# Shaping a minibinder against a LuxR family regulator

The surface covered by the binder is mostly helical, a stretch of aromatic and aliphatic side chains bordered by charged residues and loops. It belongs to a LuxR family transcriptional regulator from Kibdelosporangium aridum, and the sequence used here may represent just one domain. The binder is a helical protein of 70 residues. All structures and all statements about binding come from computation, with no experimental measurement behind them.

Target sequence: MELAALEDDTFLVRLVPARAHQPADRAAVLPDRTRPGTDGSMSKLWALWVHGLGRWTTGDRQQADWLTREALRTGRPLNDHWGTAHCLEILAWIAAAERNAERAARLLGAAARLWRSTGTSPSELRHLAPAHTLCQQRTRQALGDHTFTVLFGEGTTLTSEQAIAYALSHET

Starting binder sequence: MTRVEKVAKEKLDEFRAFSKKVRKKYPGKKTADKILRKKHRELVYKLFDEFLDVSASDVAEEILKRLEKE

Here is the predicted structure of the unmutated complex.
């Protein structure tokens, strides 16, 4: 298979503590004026998402939300279902943590449709599985099983574009 | 150059070199894009395998800064 055969020899290196995010945020926003090519957008999407996950992990929900929304916007033209699902997960986690259980349920449903289209589950991804499970558990507890199932189901009916539009809306 | 800056540069340079090879070999945009999306998935998850999420966030922030200068 050509996808598996090209190159896979990457070395990971140790990292130091986080730097102030403001310069990176402005860098991430500026490409609207000089729209990066496809490769630049792929790199930007994942860098924004990784940074957003880090902010979520340290409890900075406002920055996690902003970074993840920027990742979602950056990835929108790429039609990257896997990348989109990753973004929808963090936004769902934030919504649940901020007691917007209805939004969390819809986002989880929208993400689930995208996960299915890639043949993957967040439960299989060790960096997502604990937060995903907690998000689903909290959201179900807050709404009750029936309401959760209805709103989750609404999420699963959204197309990829509709899911992105919903995620980027300012509605609670 | 700090360690975070070196890692960010190395990861970004690695992807760019890989992309150049892929786009030369597969000039069709759909095929090349699929391969490159898979490469990013691998790089992201390899980074997480070796570091706490906060440390990966520092590298990602530096990558974003470098993308701005382009």

At the outset, the binder's first helix meets target Asp39. Its second helix runs from target Met42 past Trp46 to the loop bearing Arg126 and His127, and its third lies along target Lys44, Ala47 and His51. Each round makes a mutation in the template, the best design so far, and compares the result with it.

## Round 1: L47A

Predicted binding is reduced when binder Leu47, in the second helix, becomes alanine. Neither side chain holds a steady contact with the target, yet the pose shifts. The contacts leave the loss unexplained, though leucine may help support the binder's own fold. The starting design remains the template.

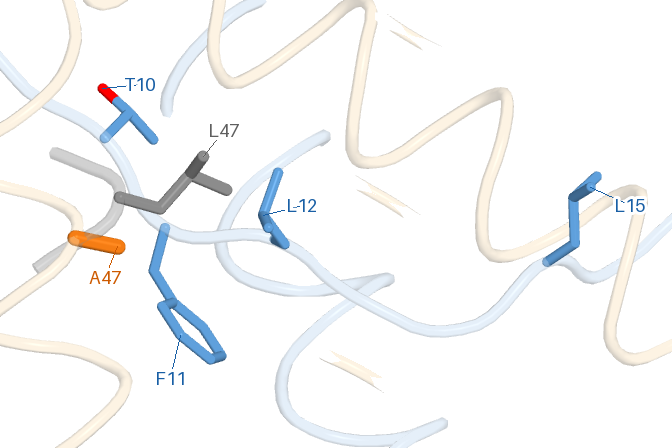
L47A is shown near target Phe11, Leu12 and Leu15, with the old side chain gray, the new one orange and target residues blue. Throughout, dashed lines are the polar contacts of just the one model drawn; some don't hold up in repeat predictions, and the text doesn't count them.

## Round 2: E61T

With threonine in place of binder Glu61, computed binding goes down. Glutamate reaches from the third helix to lie against target His51, whereas the variant has no reliable pose. Threonine is shorter and less suited to helices, and either property could matter. Glu61 stays.

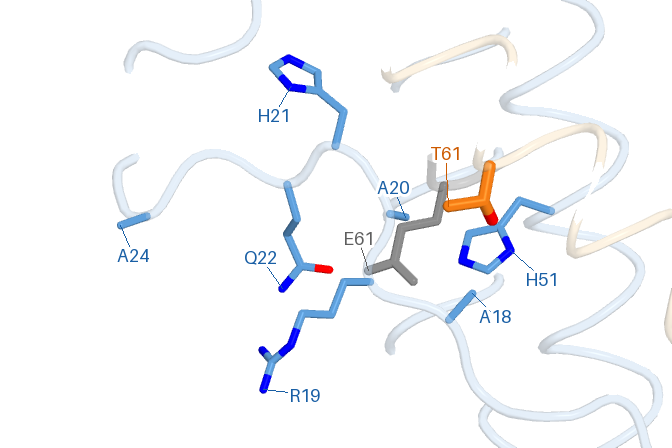
E61T appears with target His51 and nearby residues including Arg19, His21 and Gln22.

## Round 3: S19V

S19V, in the first helix, greatly reduces predicted binding. Binder Ser19 hydrogen bonds to target Asp39, and the valine variant cannot be placed with confidence. Valine has no hydroxyl to offer the carboxylate, so the loss of a polar partner is a plausible cause. Serine is retained.

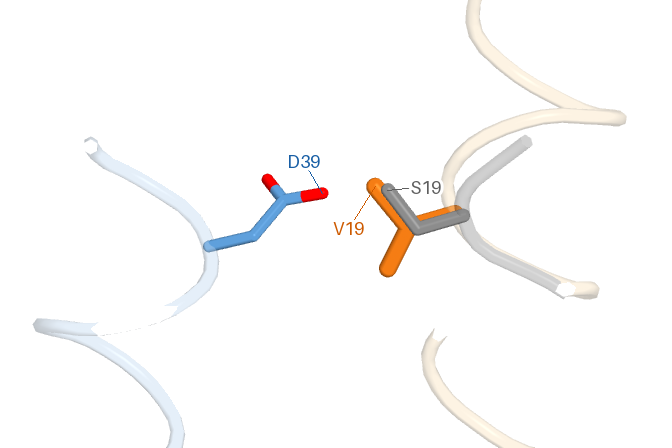
S19V is shown beside target Asp39, with the variant laid onto the earlier design's pose.

## Round 4: E68W

Changing binder Glu68 to tryptophan lowers computed binding. This position, at the end of the third helix, has no lasting contact with the target before or after the mutation. The pose moves, but the large ring finds no partner, and the contacts give no clear reason for the decline. The template is unchanged.

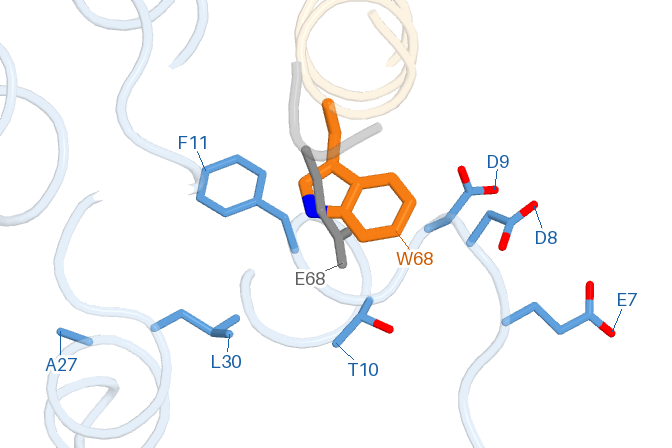
E68W is drawn with target residues Glu7 through Phe11, Ala27 and Leu30.

## Round 5: R41F

Computed binding goes down with R41F. Binder Arg41, in the second helix, rests against target Trp82, as does the phenylalanine that replaces it. As the pose adjusts, binder Val44 meets target Trp49, binder Ile63 meets target Trp46, and binder Asp49 hydrogen bonds to target His127. Meanwhile, binder Phe48 loses target Trp49.

The new contacts do not add up to a better design. Arginine's positive charge may suit a site with an indole ring and the acidic target Asp80 nearby, and Arg41 is kept.

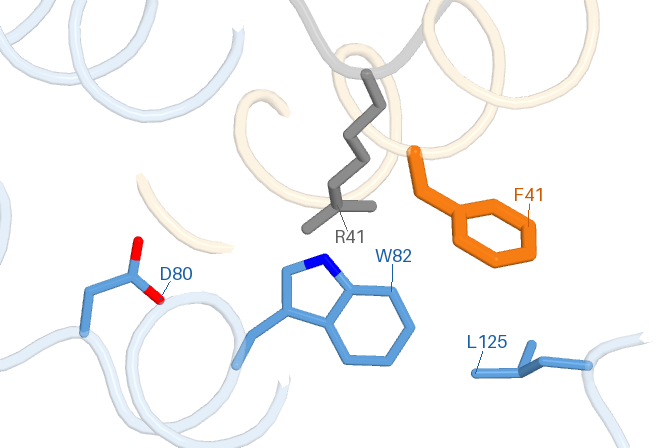
R41F is shown among target Asp80, Trp82 and Leu125.

## Round 6: L64M

Methionine at binder position 64 reduces predicted binding. From the third helix, Leu64 contacts target Lys44, Ala47 and Leu48. Methionine keeps Ala47 and Leu48 but lets go of Lys44, and in the shifted pose binder Arg37 parts from target Met42. Both side chains are hydrophobic, which suggests that leucine's branched shape fits better. The mutation is discarded.

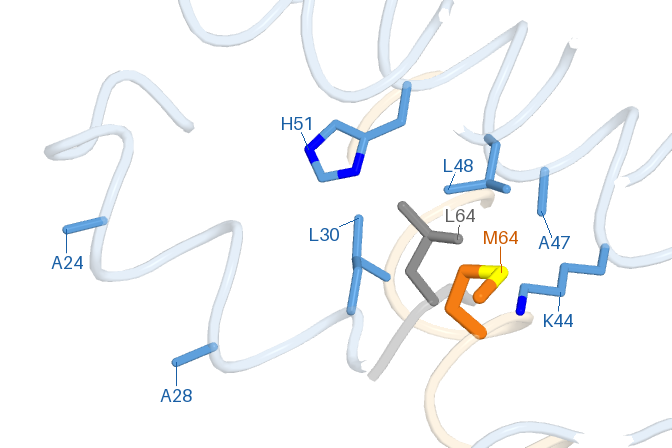
L64M appears with target Lys44, Ala47, Leu48 and His51.

## Round 7: F48L

Predicted binding is greatly improved by F48L. Binder Phe48, in the second helix, sits against target Trp49, Val50, Leu53 and His127. Leucine gives up Val50 while holding the others, and the pose shifts so that binder Asp49 hydrogen bonds to target His127.

A smaller hydrophobic side chain may let the helix settle more comfortably. The new hydrogen bond is unlikely to be the whole explanation, since it also appears with R41F. The F48L variant becomes the template.

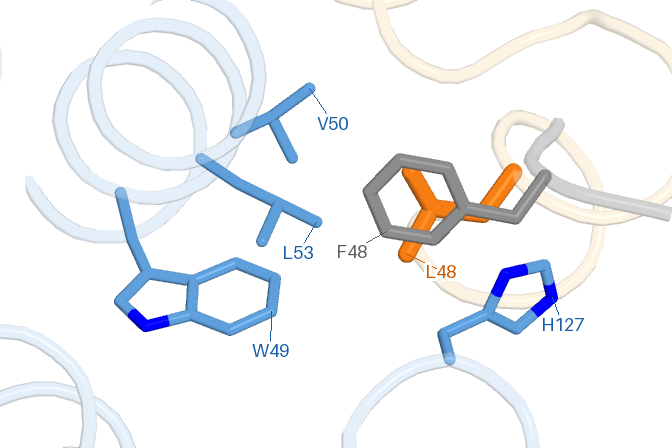
F48L is shown among target Trp49, Val50, Leu53 and His127.

## Round 8: R16Q

Replacing binder Arg16 with glutamine brings computed binding down. Neither residue makes a steady contact from this first-helix position. The pose does shift, putting binder Asp33 close to target Asp39. Repulsion between those carboxylates may contribute, as may removing a positive charge near an acidic stretch of the target. Arg16 stays.

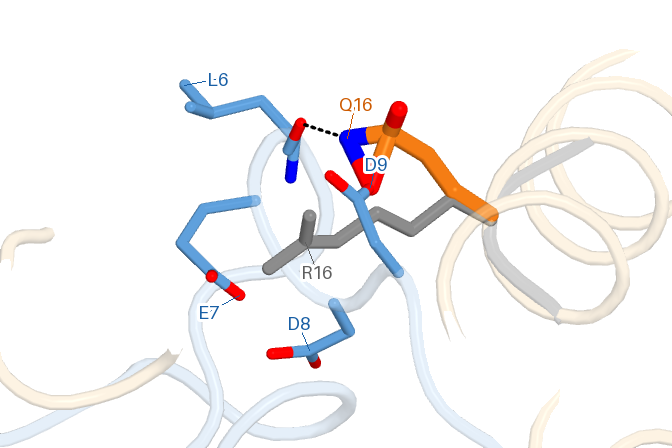
R16Q is drawn near target Leu6, Glu7, Asp8 and Asp9, with the old binder laid onto the new pose.

## Round 9: H40M

H40M improves predicted binding. In the second helix, binder His40 lies against target Met42, Ser43 and Trp46 and hydrogen bonds to Ser43. Methionine keeps the same neighbors without that bond, and a shift in pose brings binder Phe15 onto target Met42. The flexible, nonpolar chain may fit this largely hydrophobic site well enough to outweigh the lost bond. The template now carries F48L+H40M.

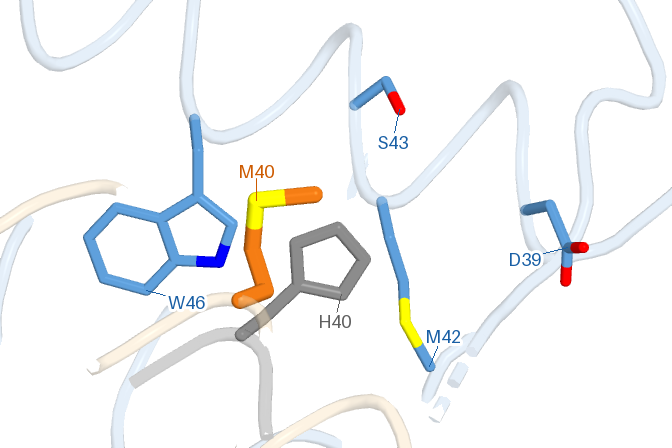
H40M appears with target Asp39, Met42, Ser43 and Trp46.

## Round 10: L67K

Computed binding falls sharply when binder Leu67 becomes lysine. Leucine, late in the third helix, nestles against target Ser43 and Lys44. Lysine holds no steady contact, and the binder takes a different pose. A likely reason is that the mutation both removes a hydrophobic contact and brings a positive charge toward target Lys44. Leucine is retained.

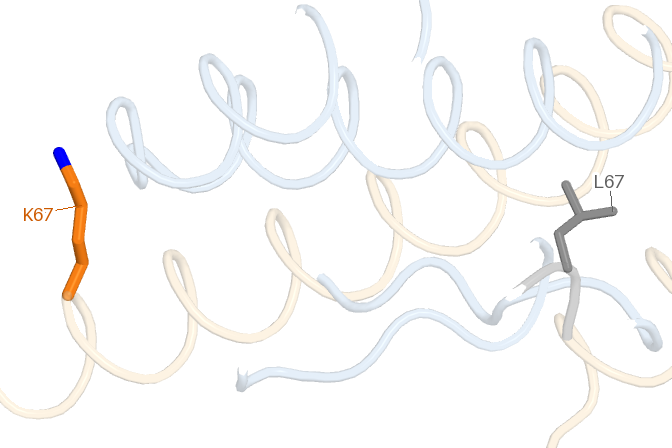
L67K is shown with the old binder laid onto the new pose and no target residue close enough to draw.

## Round 11: E68Y

Tyrosine at binder position 68 leaves predicted binding essentially unchanged. Unlike glutamate, it reaches target Leu15, and binder Leu64 picks up target His51. However, the shifted pose costs binder Asp53 its contact with target Leu53 and its hydrogen bond to target Thr57. Gains and losses may cancel, and the template keeps Glu68.

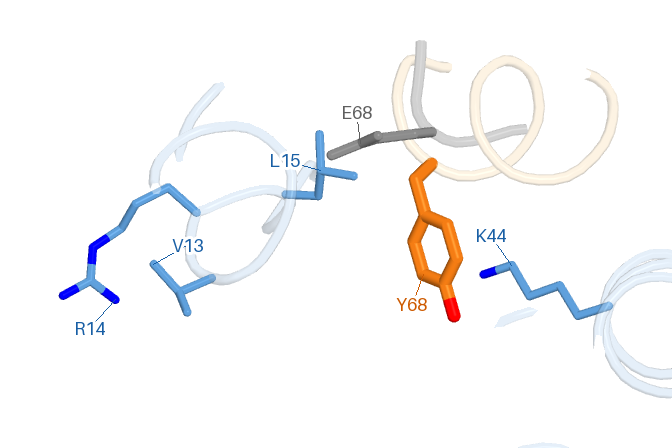
E68Y is drawn with target Val13, Arg14, Leu15 and Lys44.

## Round 12: M40F

M40F causes a large drop in computed binding. Phenylalanine touches target Met42, Ser43 and Trp46, just as binder Met40 does, and the pose shifts with binder Tyr45 now packing against target His86. These contacts do not account for the drop. Met40 remains in the template.

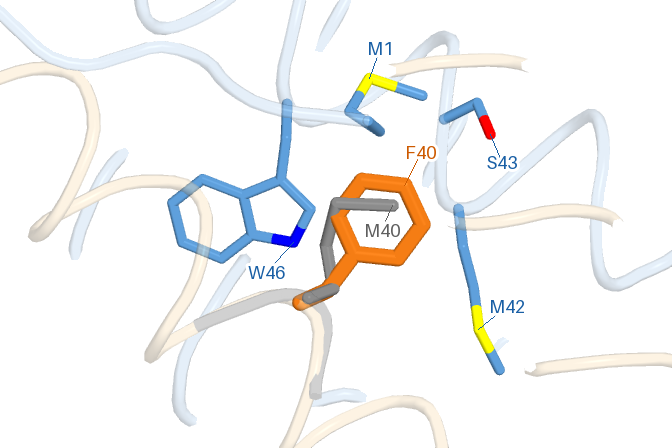
M40F is shown with target Met1, Met42, Ser43 and Trp46, the old binder laid onto the new pose.

## Round 13: D53V

Computed binding goes up with valine in place of binder Asp53, at the start of the third helix. Aspartate lies against target Leu53 and Thr57 and hydrogen bonds to the threonine. Valine keeps both neighbors in a shifted pose but cannot form that bond. Covering a leucine with a nonpolar group is probably more favorable than pressing a charge against it. The template becomes F48L+H40M+D53V.

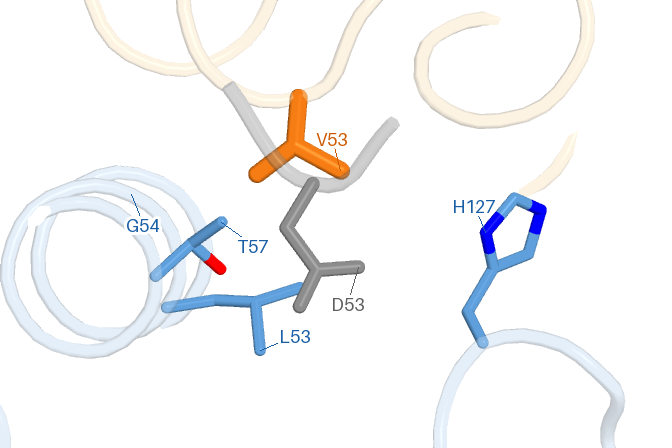
D53V appears among target Leu53, Gly54, Thr57 and His127.

## Round 14: L67R

Predicted binding is severely reduced by L67R. The contacts of binder Leu67 with target Ser43 and Lys44 disappear, arginine forms no stable replacement, and the binder adopts another pose. The parallel with lysine supports the inference that a long, positive side chain is poorly suited to the site beside target Lys44. Leu67 stays.

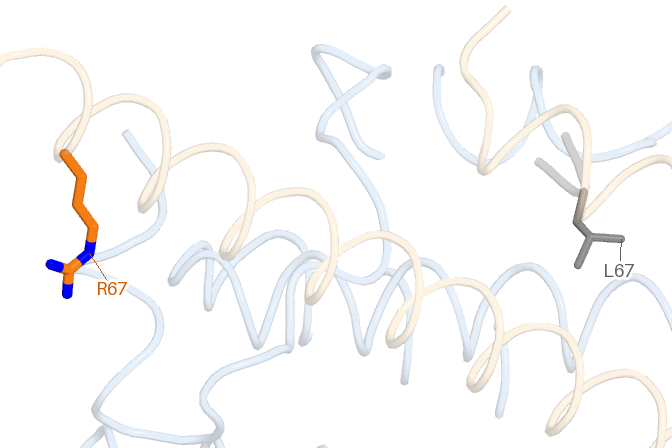
L67R is shown with the old binder laid onto the new pose and no target residue within drawing range.

## Round 15: M40W

With M40W, predicted binding stays about level. In this template, binder Met40 contacts target Ser43 and Trp46. Tryptophan adds target Met42 and a hydrogen bond to Ser43, while binder Val44 gains target Trp49 and Val50.

Because this larger ring is tolerated, size alone cannot explain the phenylalanine result. Tryptophan and histidine both hydrogen bond to target Ser43, so a rigid ring may need that compensation where flexible methionine does not. The comparison is tentative because the templates differ. Met40 is kept.

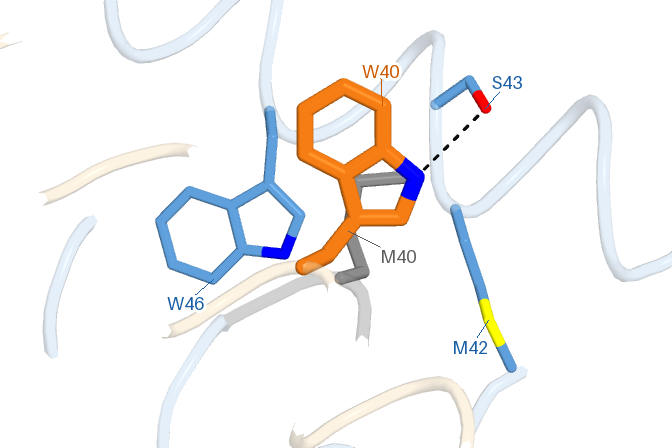
M40W is drawn against target Met42, Ser43 and Trp46.

## Round 16: A60M

Enlarging binder Ala60 to methionine reduces predicted binding. Alanine, in the third helix, fits against target Ala47, Val50 and His51. Methionine loses His51, the pose shifts, and binder Ile63 separates from target Ala47. The longer side chain probably wedges apart helices that alanine allows to sit close. The mutation is set aside.

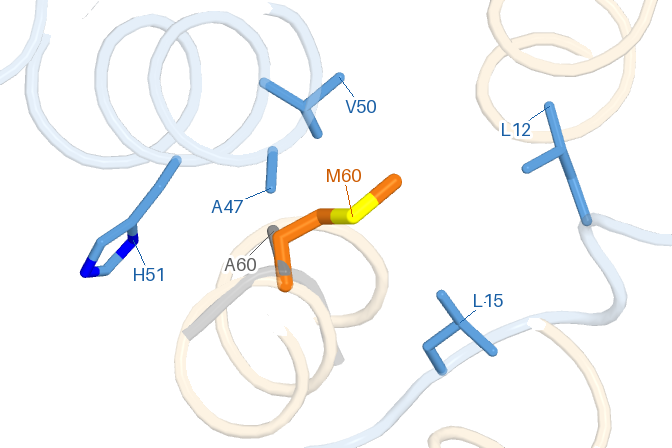
A60M is shown with target Leu12, Leu15, Ala47, Val50 and His51, the old binder laid onto the new pose.

## Round 17: D33L

Computed binding holds roughly steady after D33L. Aspartate and leucine both touch target Met42 from the binder's second helix. Leucine would seem the more natural partner, but the pose moves and binder Lys29 loses its hydrogen bond to target Thr38, perhaps offsetting any benefit. The template retains Asp33.

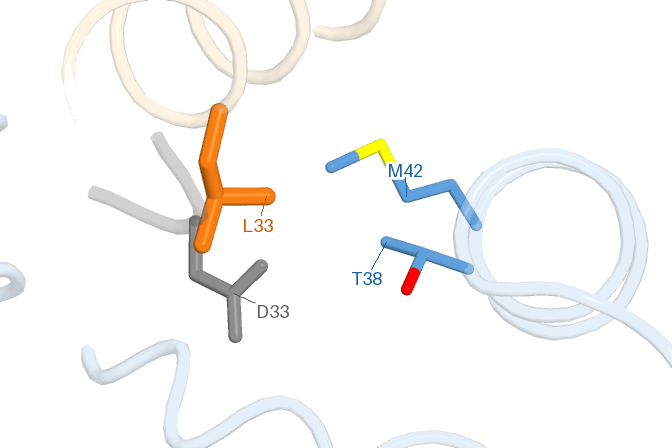
D33L appears beside target Thr38 and Met42.

## Round 18: E42Y

E42Y makes no appreciable difference to predicted binding. Although the pose shifts, neither glutamate nor tyrosine at this position in the binder's second helix engages the target consistently. The mutation is not carried forward.

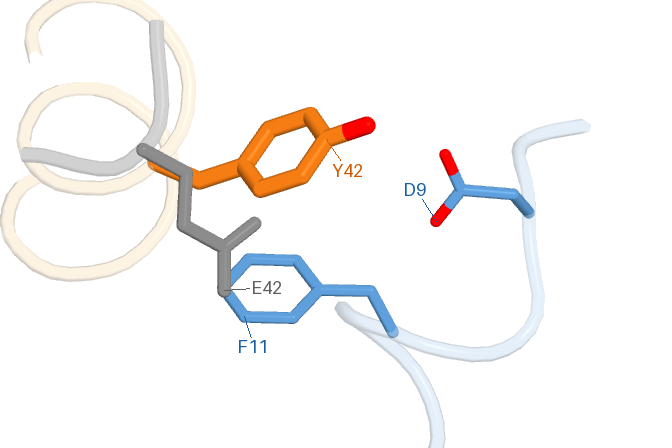
E42Y is drawn near target Asp9 and Phe11.

## The final design: F48L+H40M+D53V

The best design overall carries F48L+H40M+D53V. Its predicted binding is much improved over the start, and its interface is modelled with confidence.

Final binder sequence: MTRVEKVAKEKLDEFRAFSKKVRKKYPGKKTADKILRKKMRELVYKLLDEFLVVSASDVAEEILKRLEKE

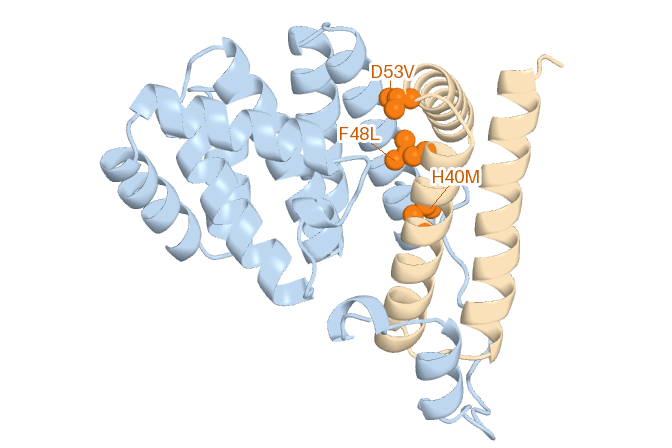
The final complex shows the target in pale blue and the binder in pale orange, with side chains that differ from the start as orange spheres.

## What this target asks of a binder

The predictions favor nonpolar side chains of moderate size at the center of the interface. These are binder Leu48 against target Trp49, Leu53 and His127, binder Met40 against target Ser43 and Trp46, and binder Val53 against target Leu53 and Thr57. Tryptophan is tolerated at position 40, but phenylalanine is strongly disfavored. Along the third helix, the models prefer a small alanine at 60, glutamate at 61 beside target His51, and leucines at 64 and 67 beside target Lys44.

Around this center, the predictions favor keeping polar partners: binder Ser19 for target Asp39, and binder Arg41 for target Trp82 and Asp80, with which it forms a salt bridge in the final model. Binder Arg23 and Asp49 form salt bridges with target Asp39 and Arg126, respectively, while binder Tyr45 and Ser57 hydrogen bond to target His86 and His51, though none of these binder positions is varied here.

The changes to avoid, according to the predictions, are a positive charge at binder position 67, extra bulk at 60 and loss of the hydroxyl at 19. Binder Arg16 and Leu47 are worth keeping despite their lack of steady contacts, and the aromatic rings tried at binder positions 42 and 68 bring no predicted gain.